# Side-chain changes in a minibinder modelled against an acyl-CoA thioesterase

The target was an actinomycete acyl-CoA thioesterase, a type of enzyme that hydrolyses thioesters of coenzyme A. The site comprised an exposed strand edge and the helix beside it.

Target sequence: MEWIDTDAAGIYHNTTVVRFAEAAEAELMRRYDIPGYFPVAPRVRYEVEFEASIRFGEEVETRVELIRLGRSSMTFGFEVWRSTEDGKPDRRAARGSYVTVHVPDKETGGSAPWPAAWRAALDAAGAAGRAEPDGASAH

Starting binder (66 residues): GVESMKEWLKKYNPNEPYRVELYKNEDGMYVVIFFGLLENGTLITKSQIFETEEEAKKFIEEVLKQ

This is the structural model for those sequences.
Amino acid sequence: MEWIDTDAAGIYHNTTVVRFAEAAEAELMRRYDIPGYFPVAPRVRYEVEFEASIRFGEEVETRVELIRLGRSSMTFGFEVWRSTEDGKPDRRAARGSYVTVHVPDKETGGSAPWPAAWRAALDAAGAAGRAEPDGASAH
Amino acid sequence: GVESMKEWLKKYNPNEPYRVELYKNEDGMYVVIFFGLLENGTLITKSQIFETEEEAKKFIEEVLKQ
């Protein structure tokens, strides 16, 4: 829960990693034609393994994949790589996964199935691995 | 740099118009992000951070120059 508070050595590392992953996630949603995703998709879980620090001036390569499309959640896998000054990746800085949940109205706060149009778009694009069976795993 | 980013774009986004984002992060630095795609549908990005907006914009111009 308190990732930032407990990892003083990686303050920039922790915050920077999340931002790189979410920038890639945003582009995925643009490419899949899913407008209005971020305001209704709060992040509810992160699992991150930090392997190296990222310093200012370094080039950063980020990879994000939708690995599971649940009924009311999505799970993304990610890796963040840093590069030497000449732009070649030299070390993975972080890897992990995170979960978003569909909350259509943040004042009421309940989760709901993703809109059918969004699921259809993701299925047509071949973006997700395997959808979970109904009622078995997704919130 | 410019040349490494051009090579990266050639590899990961060879046939599509490039999209680039430029934003100022909470530390006051300017982040440039380019986007590509792997064959398996994984979204891949390459970013570089600059101290000034002028440097970031110049970098973008040089990367997009033929």

Binder strand 3 paired with the target backbone at V60, T62 and V64, while neighbouring side chains met the target helix around A24, E27, L28 and R31. All structures and effects came from comparing computed models, and none was measured. Each variant was built on and compared with the baseline, the best design up to that point. Changes always refer to the binder.

## 1. K6R/L43V

K6R/L43V scored level with the starting design and was not kept. In strand 3, the shorter V43 still met target A24, E27 and L28 and paired with target V64. It lost target R31, which binder L37 picked up, perhaps in compensation. Position 6, in helix 1, had no stable contact either way.

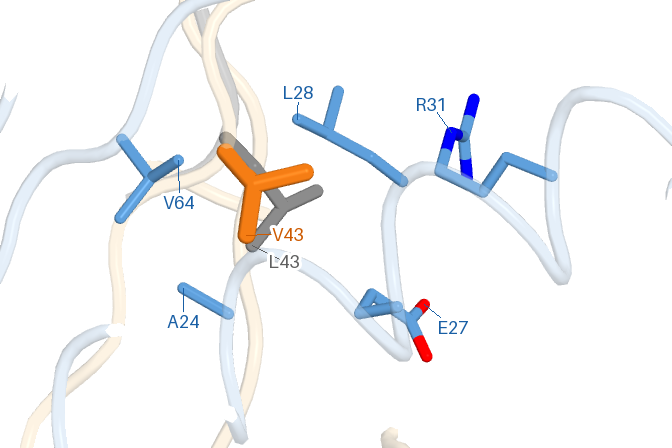
L43V beside target A24, E27, L28, R31 and V64, with the old side chain gray, the new one orange and target residues blue. The close-ups each come from a single predicted structure, whose polar contacts are dashed; only those that persist from model to model count as bonds in the text.

## 2. G1S/I49T

G1S/I49T was predicted to boost binding and became the baseline. S1 retained glycine's backbone hydrogen bond to target E59, and T49, in strand 3, lay against target F56 as isoleucine had. Both changes added a hydroxyl, but the unchanged contacts did not explain the gain.

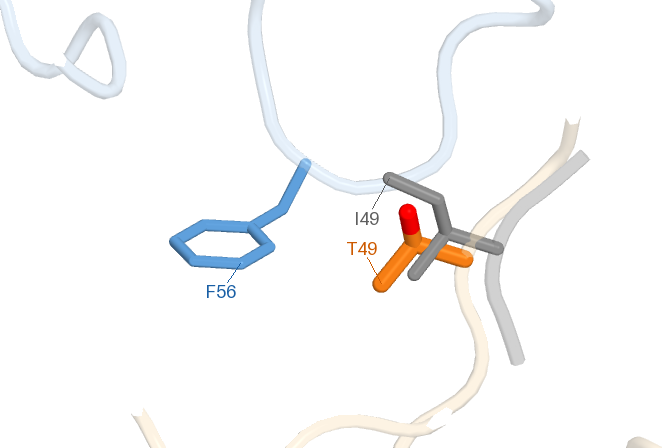
I49T with target F56.

## 3. Q48Y

Q48Y was predicted to bind more tightly and was carried forward. Both side chains rested against target E59 from strand 3, where a ring may offer a broader surface to glutamate's methylene groups. Binder S1 and S4 gained hydrogen bonds to target D86, while S4 lost its bond to target E59, and binder K46 lost packing with target E59 and a bond to target S83. Part of the benefit may therefore have been indirect.

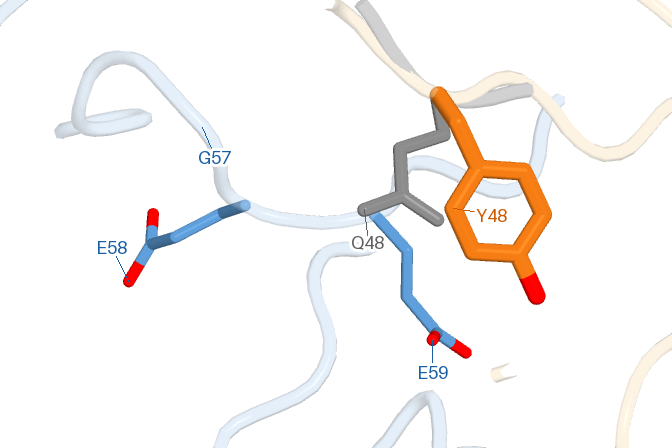
Q48Y with target G57, E58 and E59.

## 4. T42F/I44M

T42F/I44M scored far below the baseline. Both strand 3 positions kept their target partners, R63 and E65 for F42, and E61 and R63 for M44. The N-terminal bonds to target D86 disappeared, and binder S4 and K46 regained their earlier contacts. Threonine and isoleucine are β-branched and favor strands, so replacing both may have loosened this edge.

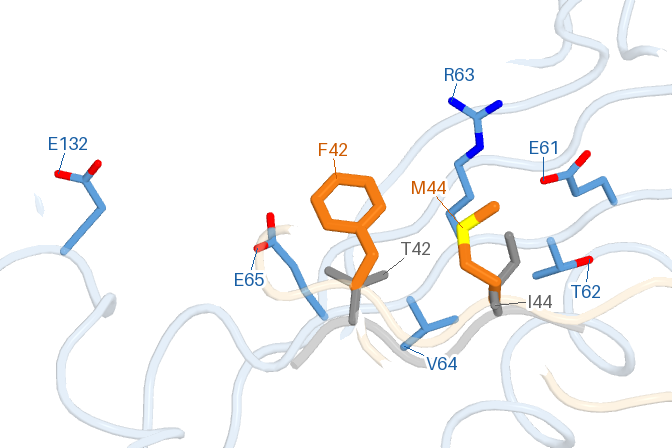
T42F/I44M with target E61, R63 and E65.

## 5. R19F/L37F

R19F/L37F was predicted to diminish binding sharply, and the complex could not be modelled reliably. Binder R19, in strand 1, had formed a salt bridge with target E27 despite lying near the positive target R30. L37, in strand 2, had only grazed target R31 and Y32. Losing the charge pair or adding bulk could each have contributed.

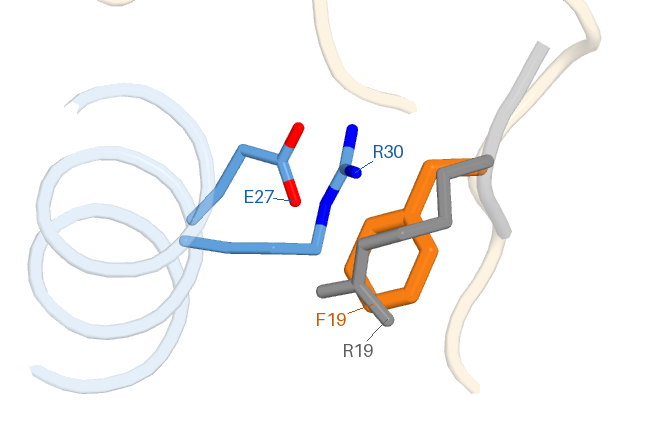
R19F with target E27 and R30.

## 6. Y23M/L37A/E39D

Y23M/L37A/E39D was predicted to bind more weakly. In strand 1, M23 gave up tyrosine's marginal contact with target R19. In strand 2, A37 still brushed target R31 but no longer Y32, and position 39 had no persistent partner before or after. These small losses offered only a partial explanation.

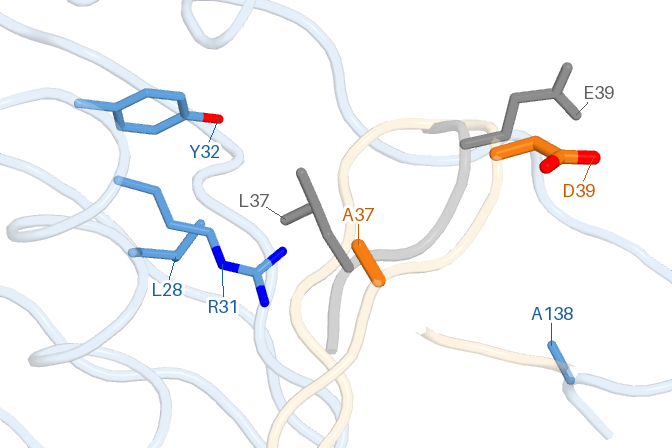
L37A/E39D with target L28, R31 and Y32.

## 7. N15E/S47T/E51K

N15E/S47T/E51K left predicted binding essentially unchanged and was not adopted. T47 preserved strand pairing with target V60 and exchanged serine's side-chain bond to that backbone for packing against target F20. In the loops, K51 newly reached target F56, while position 15 stayed without a partner. The added contacts brought no net advantage.

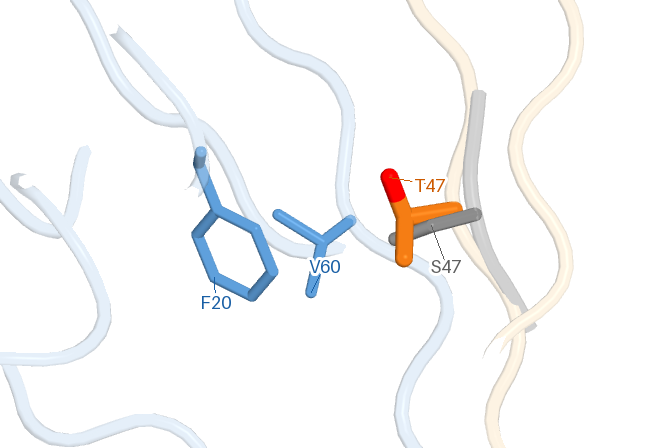
S47T with target F20 and V60.

## 8. F35M

F35M was predicted to bind much more weakly. Methionine, like phenylalanine, leaned on target E27 from strand 2, but binder S1 and S4 lost their bonds to target D86. The rigid ring may have supported the binder's sheet against the target helix better than a flexible chain could.

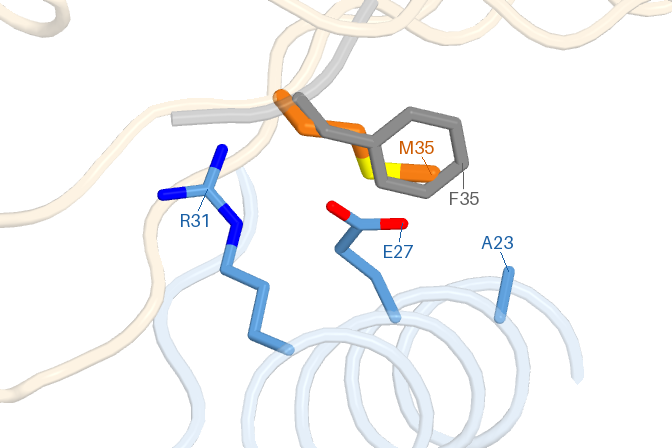
F35M with target A23, E27 and R31.

## 9. L37Y

L37Y scored far below the baseline. Tyrosine pressed against target R31, whereas leucine had only skimmed target R31 and Y32. The distant bonds to target D86 were again lost, suggesting that accommodating a ring here disturbed the wider interface.

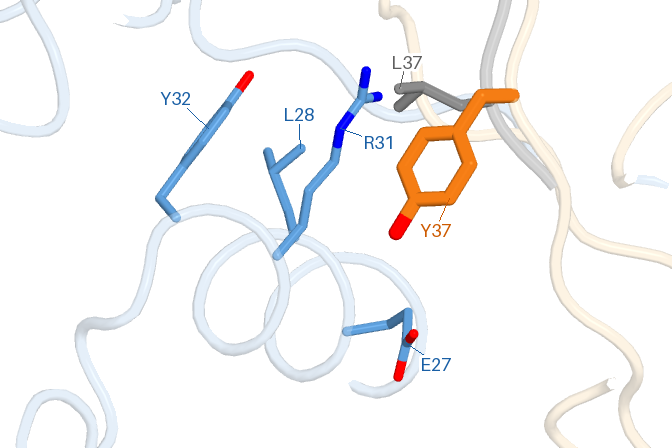
L37Y with target E27, L28, R31 and Y32.

## 10. L37F/T42I/L43D

L37F/T42I/L43D was predicted to diminish binding severely. F37 lay against target R31, and I42 kept target E65 but lost R63. D43 formed a salt bridge with target R31 and a hydrogen bond to the target L28 backbone, but no longer reached target A24. Binder G36 and G41 gained backbone bonds, while T49 lost one to target Y12. Placing a carboxylate in a partly nonpolar patch may have cost more than the new bonds returned, although an aromatic at 37 was also suspect.

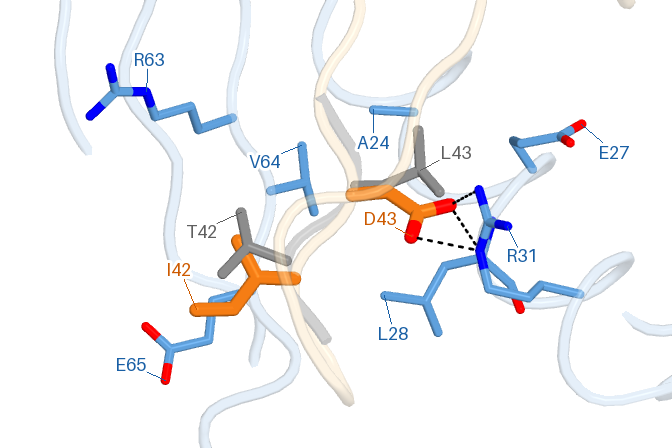
L43D/T42I with target A24, L28, R31, R63 and E65.

## 11. E21F

E21F was predicted to bind far more weakly. Neither side chain at this strand 1 position contacted the target consistently, yet the N-terminal bonds to target D86 vanished. Local contacts did not account for the result.

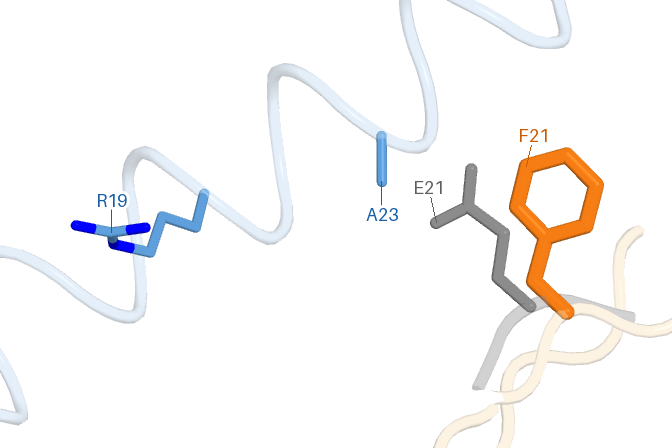
E21F with target R19 and A23.

## 12. T45F/K46L

T45F/K46L scored far below the baseline and yielded no dependable binding arrangement. In the middle of strand 3, T45 had sat against target A24 and paired with target T62, while K46 had formed salt bridges with target E59 and E61. Phenylalanine may have been too large for the space beside the helix, and leucine could not complement the acids, but these effects were not separated.

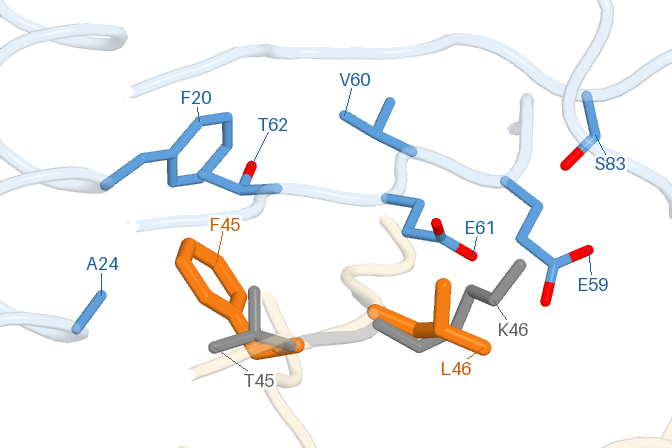
T45F/K46L with target A24, E59, E61 and T62.

## 13. D27Y/G41L/L43M

D27Y/G41L/L43M was predicted to boost binding and became the new baseline. Loop position 27, previously unengaged, now set a tyrosine against target Y12 and F56 and hydrogen-bonded to the target H13 backbone. In another loop, G41 had barely reached target L28 and Y32. L41 nestled among target Y32, L66, A125, G126, A127 and R130, and its backbone bonded to target Y32 and L66. M43 retained leucine's contacts and also reached target R31.

Elsewhere, binder E16 added a salt bridge with target R30, and L38 replaced T42 against target R63. Burying more nonpolar surface at both ends of the site plausibly helped, though no change was tested alone.

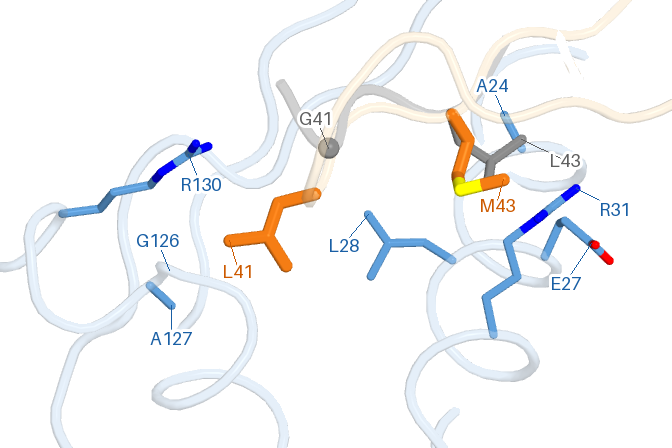
L43M/G41L with target A24, L28, R31, G126, A127 and R130.

## 14. Y12W/E16D/G36S

Y12W/E16D/G36S was predicted to bind more weakly. The shorter loop residue D16 kept the salt bridge with target R31 but not R30. In helix 1, position 12 traded a glancing contact with target R31 for equally light ones with target E61 and R63. S36, in strand 2, lost glycine's faint contact with target R31, and the bonds to target D86 also went. The reduced reach of aspartate was one possible cause.

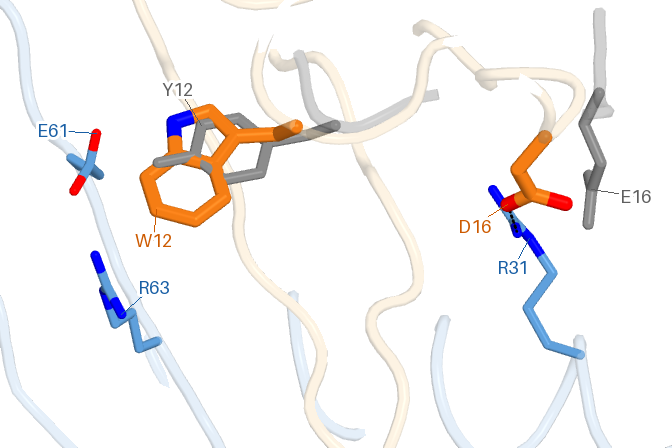
E16D/Y12W with target R31, E61 and R63, the old binder being overlaid on the new pose.

## 15. S4D/Y27F/L41I

S4D/Y27F/L41I scored far below the baseline. D4 replaced a hydrogen bond to target D86 with simple packing and put a negative charge near target E59. F27, lacking the hydroxyl, lost target Y12, H13 and F56 and met target I11 instead. I41 kept its backbone pairing with target L66 but packed only against target E65 and A127. Charge repulsion and poorer fit in both loops may all have contributed.

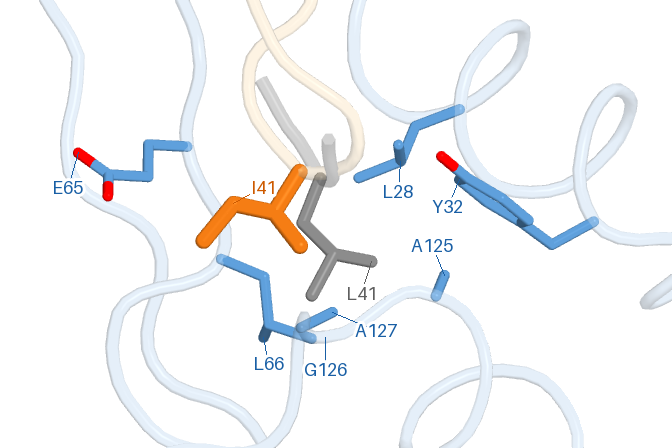
L41I with target Y32, E65, L66, A125, G126 and A127.

## 16. E16K/L38Y

E16K/L38Y was predicted to diminish binding. Reversing the charge at 16 removed the salt bridges with target R30 and R31, and Y38, in strand 2, lost leucine's contact with target R63. New hydrogen bonds from binder F35 to target R31 and binder N40 to target A125 apparently did not compensate.

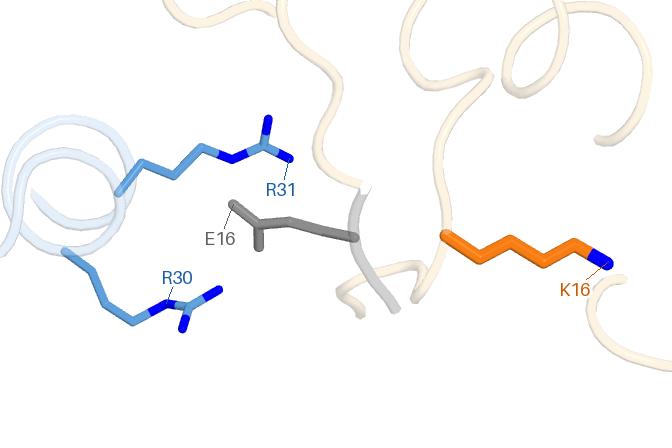
E16K with target R30 and R31.

## Final design and target preferences

Variant 13 was the best overall. It carried G1S/D27Y/G41L/L43M/Q48Y/I49T and was predicted to bind much more tightly than the starting design, with a confidently modelled interface.

Final sequence: SVESMKEWLKKYNPNEPYRVELYKNEYGMYVVIFFGLLENLTMITKSYTFETEEEAKKFIEEVLKQ

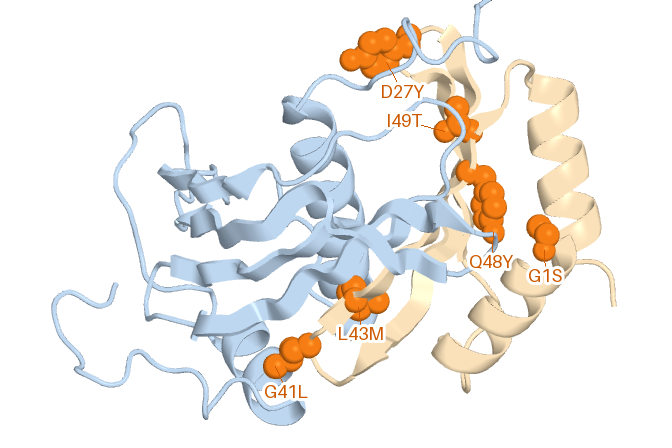
The final complex, with the target pale blue, the binder pale orange and side chains differing from the start as orange spheres.

The predictions favored a binder strand paired with target V60, T62 and V64, extended to target L66 by binder residue 41. Facing the target helix, they favored an aliphatic residue at 43, small residues at 45 and 47, and phenylalanine at 35. Across the strand, T42 and I44 were retained, and tyrosine at 48 suited target E59. At the ends of the site, the best design placed L41 near target Y32 and A125, and Y27 against target Y12 and F56.

The favored charges complemented the target: binder E16 faced R30 and R31, binder R19 faced E27, and binder K46 faced E59 and E61. Serines at 1 and 4 bonded to target D86, an interaction missing from many lower-scoring variants.

The clearest changes to avoid, each tested alone, were F35M, L37Y and E21F. Combined changes also argued, less directly, against acids at 4 or 43, aromatics at 42 or 45, and removing the complementary charges.